The binder covers a mostly helical surface on threonine dehydratase from Bacillus solimangrovi, where hydrophobic side chains lie among acidic, basic and polar ones. The sequence used here may be just one domain of the enzyme.

Target: MEYSLNCKNSALPCQVIVDEDNGRFMLRNADTSGEYFNSLEQMVLWIQENWHNEDFHDPAEFQQMCKALKGAVHL

The binder is an antibody Fv with a heavy chain (HC) and a light chain (LC).

Starting design: VH: QVQLVQSGAELKKPGSSVKVSCKASGYDITLYFNNWVKQAPGQGLEWIGRIFGLYDSIHYNQDFKDKATLTVDKSTNTAYMELSSLRSEDTAVYYCARADQGVFEDWGQGTLVTVSS VL: DIQMTQSPSTLSASVGDRVTITCKASENIKSRLSWYQQKPGKAPKLLIYGASTLQTGVPSRFSGSGSGTDFTLTISSLQPDDFATYYCGQSYRRTTTFGQGTKVEVK

Backbone model:
């Protein structure tokens, strides 16, 4: 799974990559800084702490991604 | 439908402890920060702390770190707050709340804890 | 800790009035500010998050503005259901702090 979200105050999107088959969970902030996680659960926690609705031009798109990631934790 | 149901009112003596429960329905409690808030009689809201149950990531208001202990039981989908060494100033209504990105969208009905000799 | 200062502490108003409540943060919290309404004997209810976004189901007479340190909740035309206590709350980092509250009461 890959997501690209348009962030306020940046020309660069925030990106999320979830590759469960290879155990790769990573994201990139609008300032190009990156985070790598050992699990989807760790990624979900980090997003809950560090990303907010008001950081994105389309908060609904962000909320949809969060729901999808949380749903994948249960699978 | 998201719902948080708290345990009933408690009457306690000074020096005792109390454990307040907050049972969640409609979502997995471990996938959100669950928050606790104190409201003393006639007073405002005071944040106690929060817990992300999946990794026991816990953050306390410094004023409560030696007073409150937060836990989550995934098997019952229930958050708990234990208050120790109760004193009269611990008399308050205590709320649990589910936060999404630090926004308290859903609140329990509150639990009155009364501490009197 | 980030302190939140609300003004006024108490406000007397009539139905139809425009009501303005302010909240000031002790440091820059960007737009990480929510507004809550509480009626006696009930839990708080979320009205606004991200400083200006209305929660689903909240009447459009409520609006929020501000960023950084200075924030405002406005009720454009006060209704009978709006007599309550209002709190701002910030969650900029790993902690939350609330303003002391503003009681809006019948004039």
């Amino acid at each position: 799974m890959e997501y690209s979200l348009n962030c306020k105050n940046s020309a660069l999107p925030c990106q999320v990559i979830v590759d469960e088959d290879n155990g790769r969970f990573m994201l990139r902030n609008a300032d190009t800084s990156g985070e790598y996680f050992n699990s989807l659960e760790q990624m979900v926690l980090w997003i809950q702490e560090n990303w907010h609705n008001e950081d994105f031009h389309d908060p609904a798109e962000f909320q949809q991604m969060c729901k999808a990631l949380k749903g994948a934790v249960h699978l | 439908q998201v719902q948080l149901v708290q345990s009933g009112a408690e009457l306690k003596k000074p020096g005792s402890s109390v454990k307040v429960s907050c049972k969640a329905s409609g979502y997995d409690i471990t996938l959100y920060f669950n928050n606790w808030v104190k409201q003393a009689p006639g007073q405002g809201l005071e944040w106690i702390g929060r817990i992300f149950g999946l990794y026991d990531s816990i953050h306390y208001n410094q004023d409560f770190k030696d007073k409150a202990t937060l836990t989550v039981d995934k098997s019952t989908n229930t958050a708990y707050m234990e208050l120790s060494s109760l004193r009269s100033e611990d008399t308050a209504v205590y709320y649990c709340a589910r936060a999404d990105q630090g926004v308290f969208e859903d609140w329990g009905q509150g639990t009155l804890v009364t501490v009197s000799s | 800790d980030i302190q939140m200062t609300q003004s006024p502490s108490t406000l007397s108003a009539s139905v139809g009035d425009r009501v303005t409540i302010t909240c000031k943060a002790s440091e820059n919290i960007k737009s990480r500010l929510s507004w809550y309404q509480q009626k006696p004997g009930k839990a708080p209810k979320l009205l606004i998050y991200g400083a200006s976004t209305l929660q689903t189901g909240v009447p459009s007479r409520f609006s929020g503005s501000g960023s950084g340190t200075d924030f405002t909740l406005t009720i454009s035309s006060l209704q009978p259901d709006d007599f309550a206590t209002y709190y701002c709350g910030q969650s900029y980092r790993r902690t939350t702090t609330f303003g002391q509250g503003t009681k809006v009461e019948v004039k």

Numbering is sequential along each chain rather than by an antibody scheme, and residues without HC or LC belong to the target. Every structure here is predicted, and every effect comes from comparing computed interfaces, with nothing measured.

At the start, HC F33, HC F52, HC Y55 and HC S57 surround L45. CDR-H1 reaches K70, V73 and H74, CDR-H3 hydrogen-bonds to Q48, and the light chain meets the stretch from H52 to D55. Each mutant is built from and compared with the current lead, initially this design.

With LC R32→K in CDR-L1, predicted binding is much weaker. The arginine rests against H52, hydrogen-bonds to it and forms salt bridges with E54 and D55, whereas the mutant cannot be placed reliably. Lysine keeps the charge, so the broad, flat guanidinium group of arginine probably matters too.

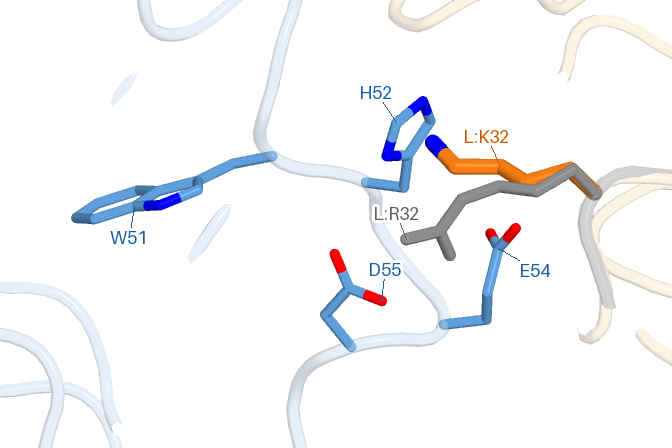
LC R32→K overlaid on the earlier pose, with the old side chain gray, the new one orange and target W51, H52, E54 and D55 blue. Each close-up shows one of several predicted models, with close polar atoms joined by dashes; the text counts only contacts that most of the models share.

HC G53→A, in CDR-H2, is predicted to bind better and becomes the current lead. Neither residue keeps a contact with the target. Neighboring HC L54 gains V44 and V73, while HC L31 loses V73 and HC Y32 eases away from K70. The added methyl may act indirectly, by restricting the loop's shape.

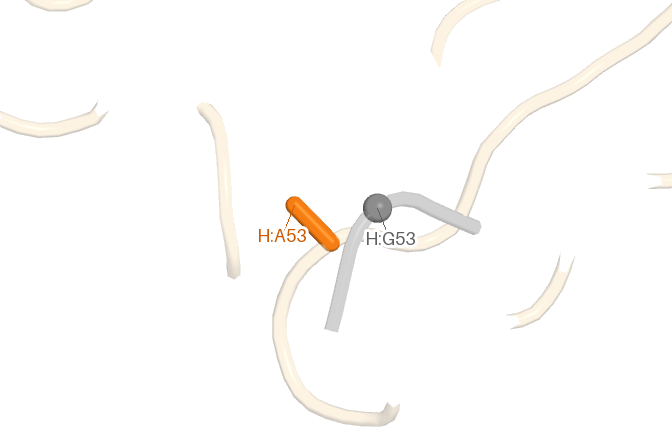
HC G53→A, with no target residue near enough to draw.

HC Y32→E, in CDR-H1, makes the modelled interaction weaker and is dropped. Tyrosine only grazes K70, and glutamate forms a salt bridge with it. However, HC D100 loses its bonds to K70 and Q48, and HC L54 loses V44. The two acids may be competing for one lysine.

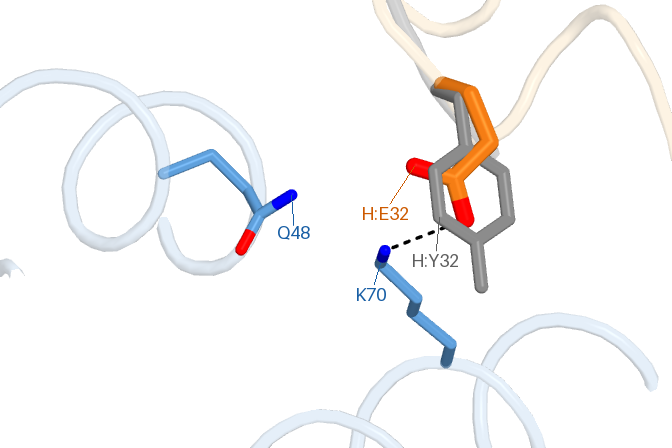
HC Y32→E with target Q48 and K70.

A mutant combining HC S57→I in CDR-H2 with HC D100→E and HC Q101→K in CDR-H3 is predicted to bind far worse. The original residues contact L45, Q48, H52, F62 and K70 between them. No dependable arrangement emerges for the mutant, and the blame cannot be assigned to one mutation.

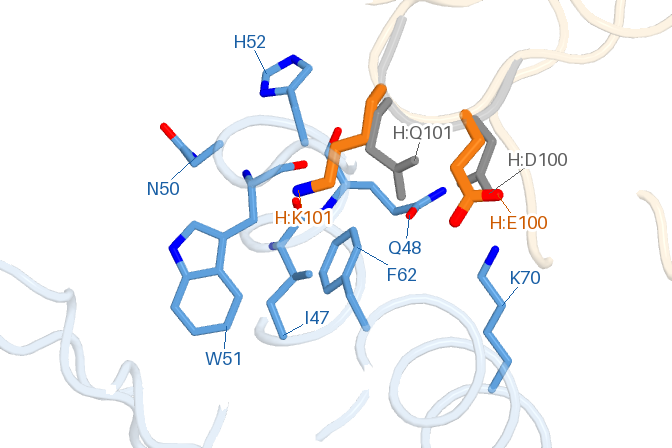
HC Q101→K and HC D100→E on the earlier pose, near target Q48, H52, F62 and K70.

Predicted affinity decreases sharply with HC D100→S alone. Aspartate hydrogen-bonds to Q48 and pairs with K70, and with serine the binding position becomes uncertain. A short, neutral side chain seems a poor substitute for an acid here.

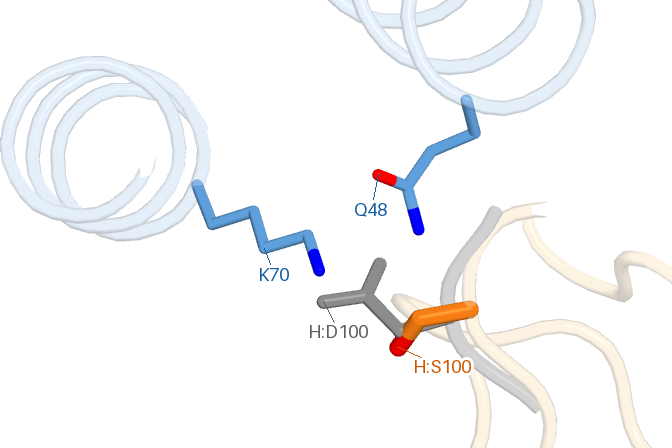
HC D100→S on the earlier pose, beside target Q48 and K70.

HC F52→L, in CDR-H2, is predicted to be very harmful. Phenylalanine lies against L45, while the mutant yields no trustworthy complex. Leucine is also hydrophobic, which suggests that the size and shape of the ring count.

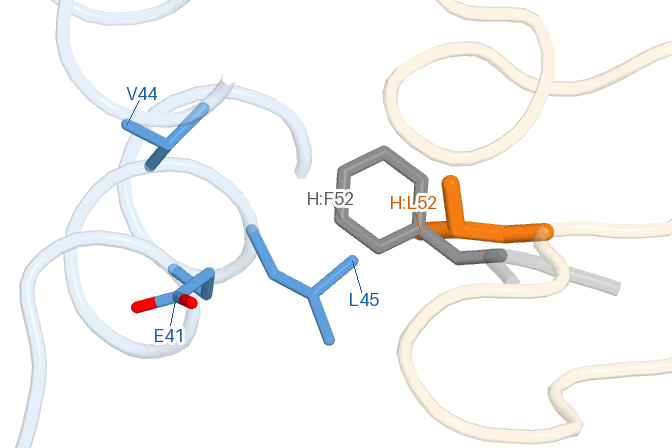
HC F52→L with target E41, V44 and L45.

With HC Y55→E in the same loop, predicted binding is much stronger, and this mutant becomes the current lead. Glutamate keeps tyrosine's packing against E41, Q42 and L45 but gives up its hydrogen bond to Q42. Elsewhere, HC Q101 gains packing with Q48 and a hydrogen bond to Q63, while HC L54 loses V44 and HC D100 loses its salt bridge to K70. These mixed changes do not readily explain so large a gain, especially for an acid placed beside E41.

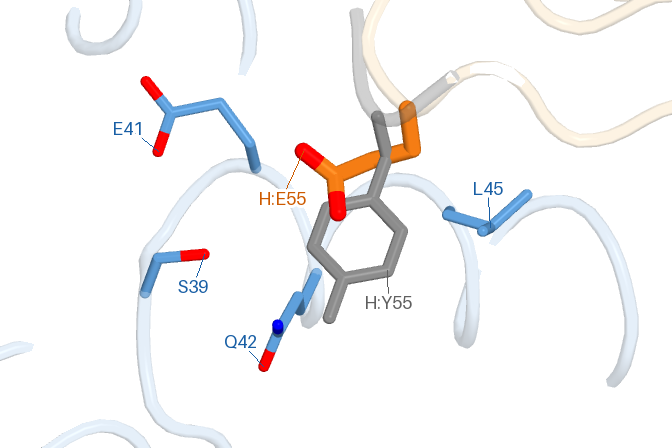
HC Y55→E with target S39, E41, Q42 and L45.

Together, HC L31→N, HC F52→V and LC R32→Y make the modelled interaction far weaker. The replaced residues contact K70, L45 and the H52 region respectively, and the mutant has no convincing placement. Both HC F52 and LC R32 are sensitive to single mutations, so either could contribute.

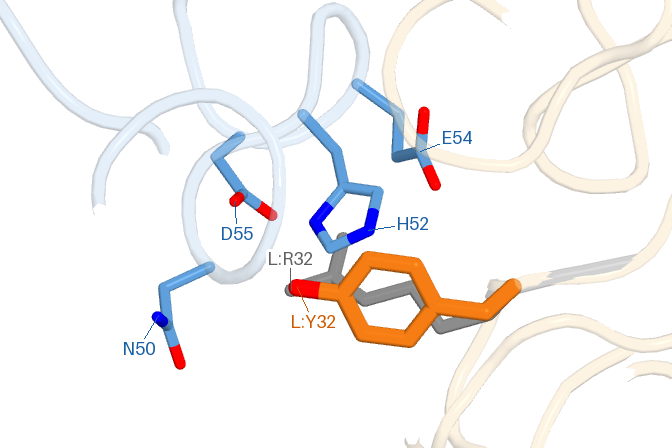
LC R32→Y on the earlier pose, near target H52, E54 and D55.

The mutant carrying HC L31→E and HC F33→V in CDR-H1, plus LC S31→D in CDR-L1, is predicted to bind much worse. In the current lead, HC L31 contacts K70, HC F33 covers L45 and E49, and LC S31 just brushes E54. The new contacts are too uncertain to read, though losing the ring and adding an acid near E54 are both plausible costs.

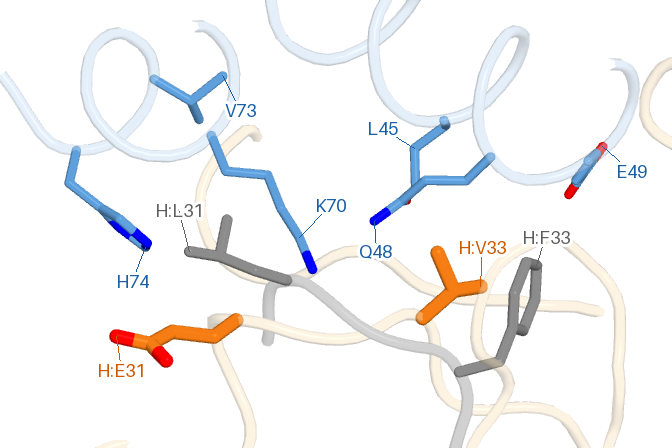
HC L31→E and HC F33→V with target L45, E49, K70 and H74.

Predicted affinity increases with HC N34→T, HC D100→E and HC Q101→N, and all three are carried forward. HC position 34 makes no lasting target contact before or after. The longer HC E100 keeps the hydrogen bond to Q48, touches Q63 and restores the salt bridge to K70, while HC L31 regains V73.

HC N101 retains glutamine's contacts with Q48, W51, H52, F62 and Q63. It adds hydrogen bonds to the backbone of I47 and W51, and its own backbone bonds to Q48. The shorter amide may fit this site more closely, although its contribution is not isolated.

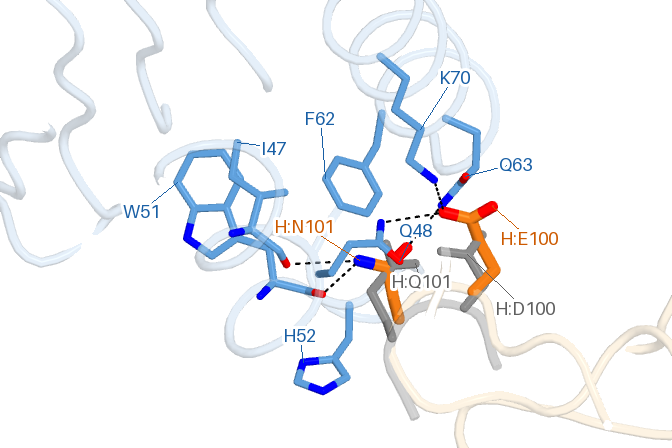
HC Q101→N and HC D100→E with target I47, Q48, W51, Q63 and K70.

The combination of HC S57→V, HC F104→I, LC Y92→K and LC R93→S is predicted to be helpful and joins the current lead. Valine sits against L45 as serine does, and its nonpolar surface may suit leucine better. The other three positions, in CDR-H3 and CDR-L3, have no consistent target contact, and HC E100 loses its hydrogen bond to Q48. The source of the gain remains unclear.

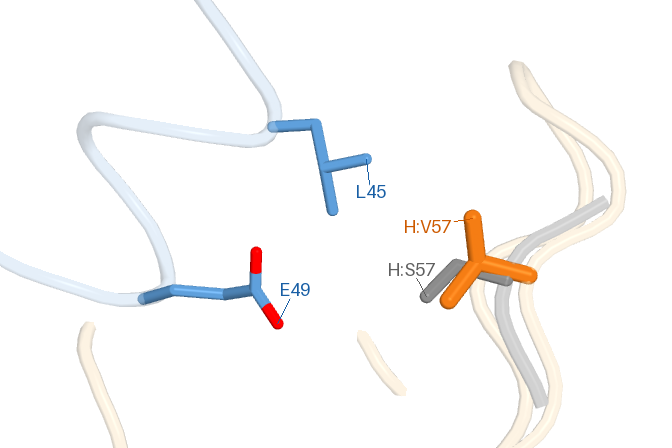
HC S57→V with target L45 and E49.

With HC L31→I, HC Y32→T, HC N101→L and LC R32→N, predicted binding is far weaker. HC I31 keeps K70 but loses H74, and HC T32 scarcely reaches K70. HC L101 still packs into its site, but its nonpolar side chain cannot hydrogen-bond to I47, W51 or Q63. LC N32 retains only packing with H52, and a salt bridge between HC R50 and E49 also disappears. The loss of so much polar bonding probably contributes.

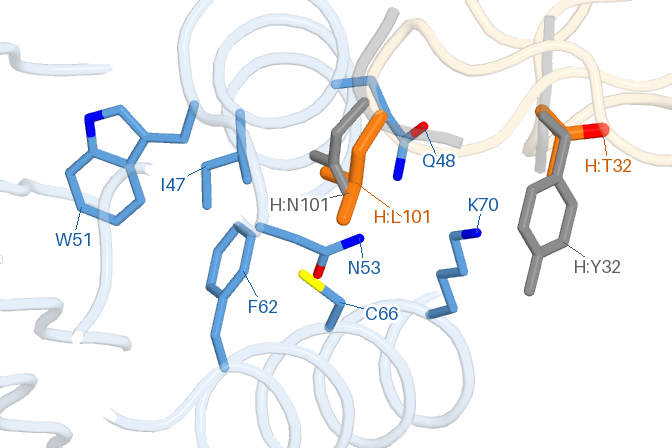
HC N101→L and HC Y32→T with target I47, Q48, W51, F62 and K70.

The modelled interaction gets much weaker with HC D28→T, HC E55→Y, HC E105→A and LC T96→D. HC T28 lacks aspartate's hydrogen bond to H74, HC Y55 touches the same residues as glutamate, and the other two positions have no stable target contact. HC R50 also loses E49, and HC N101 no longer packs against W51. Undoing the earlier gain at HC position 55 is a likely cause, but indirect effects are possible.

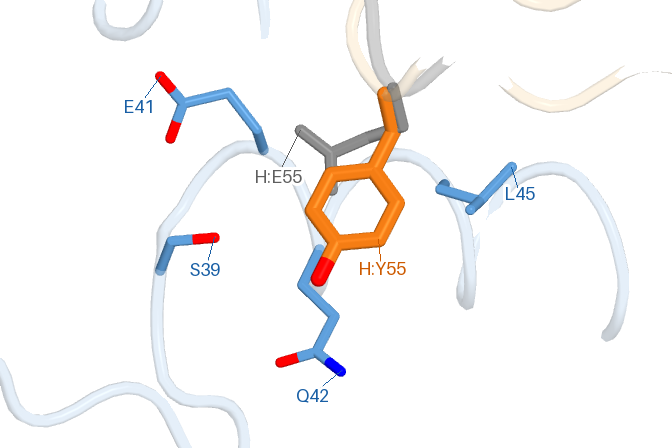
HC E55→Y with target S39, E41, Q42 and L45.

On its own, HC D28→T in CDR-H1 is predicted to be harmless, with little change either way, and the current lead stays. The hydrogen bond to H74 again disappears, so it appears dispensable. This points to the other three mutations to explain the preceding loss.

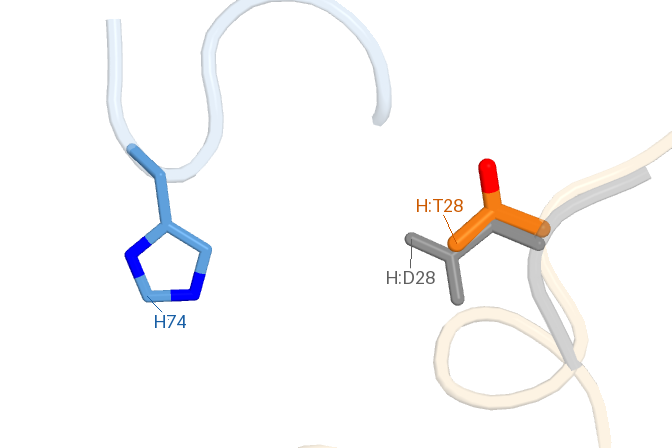
HC D28→T with target H74.

LC G50→Y, in CDR-L2, is predicted to bind far worse. Glycine hardly meets E54, whereas tyrosine packs against it and hydrogen-bonds to D55. Meanwhile, LC R32 loses its salt bridges to both acids, and HC E100 loses Q63. The ring seems to displace interactions worth more than those it adds.

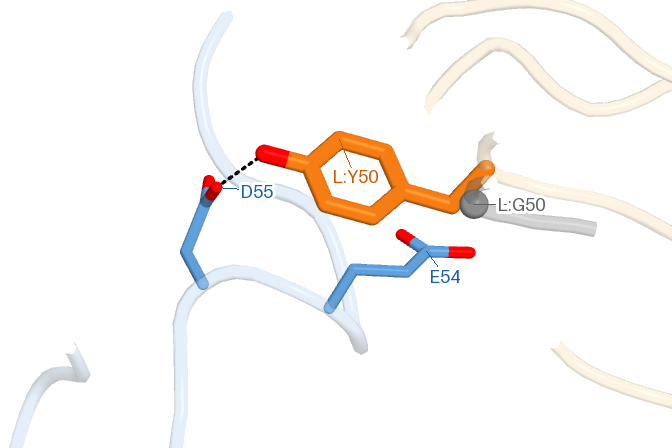
LC G50→Y with target E54 and D55.

Predicted affinity decreases greatly with HC L54→W in CDR-H2. Both side chains lie against E41 and V73, so the contacts do not explain the result. Tryptophan may simply be too bulky for this space.

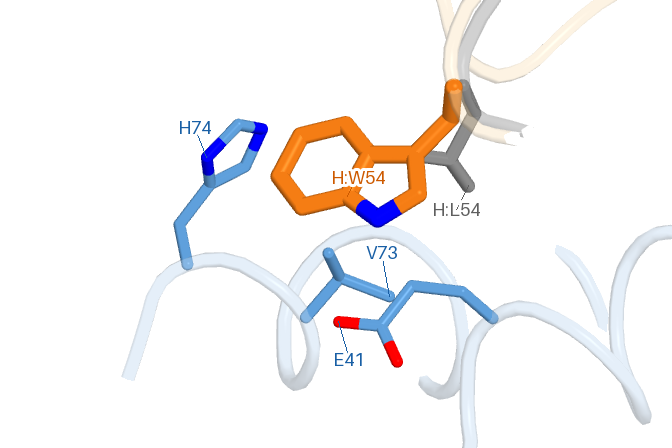
HC L54→W with target E41, V73 and H74.

Combining HC L31→N, HC F52→W, HC N101→L and LC S31→N is predicted to be very harmful. These mutations replace residues that pack against K70, H74 and L45, the amide bonded to the target backbone, and a serine at the fringe of E54. The mutant has no well-defined position on the target, and the individual effects cannot be separated.

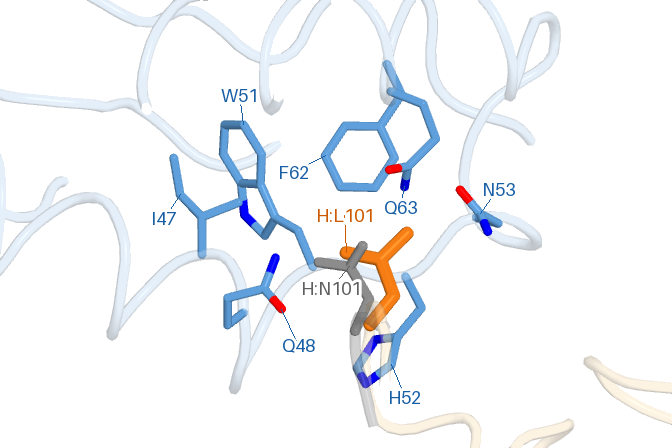
HC N101→L on the earlier pose, near target I47, Q48, W51, F62 and Q63.

The best design overall carries HC N34→T, HC G53→A, HC Y55→E, HC S57→V, HC D100→E, HC Q101→N, HC F104→I, LC Y92→K and LC R93→S. Its interface is modelled with confidence, and it is predicted to bind far better than the start.

Final design: VH: QVQLVQSGAELKKPGSSVKVSCKASGYDITLYFTNWVKQAPGQGLEWIGRIFALEDVIHYNQDFKDKATLTVDKSTNTAYMELSSLRSEDTAVYYCARAENGVIEDWGQGTLVTVSS VL: DIQMTQSPSTLSASVGDRVTITCKASENIKSRLSWYQQKPGKAPKLLIYGASTLQTGVPSRFSGSGSGTDFTLTISSLQPDDFATYYCGQSKSRTTTFGQGTKVEVK

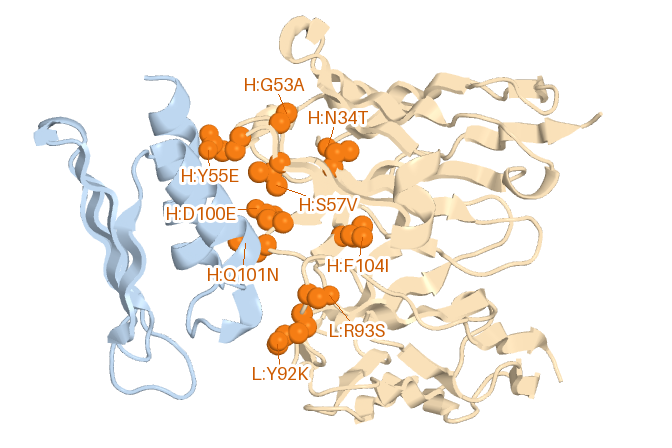
The whole final complex, with the target pale blue, the binder pale orange and side chains that differ from the start as orange spheres.

On this target, the predictions favor a hydrophobic cover over L45, made of the rings of HC F33 and HC F52 with HC V57 alongside. Nearby they favor alanine over glycine at HC 53, leucine over tryptophan at HC 54 and, strongly, glutamate over tyrosine at HC 55. In CDR-H3 they favor an acid at HC 100 and a short amide at HC 101 that reaches the backbone of I47 and W51, although the support for asparagine comes only from combined mutations.

Arginines meet the target's acids in the modelled complex: HC R50 and LC R94 pair with E49, and LC R32 holds H52, E54 and D55, a role that even lysine does not fill. The bond from HC D28 to H74 looks optional. The predictions argue against leucine at HC 52, serine at HC 100, and new contacts that come at the expense of existing ones, as with an acid at HC 32 or a large ring at LC 50.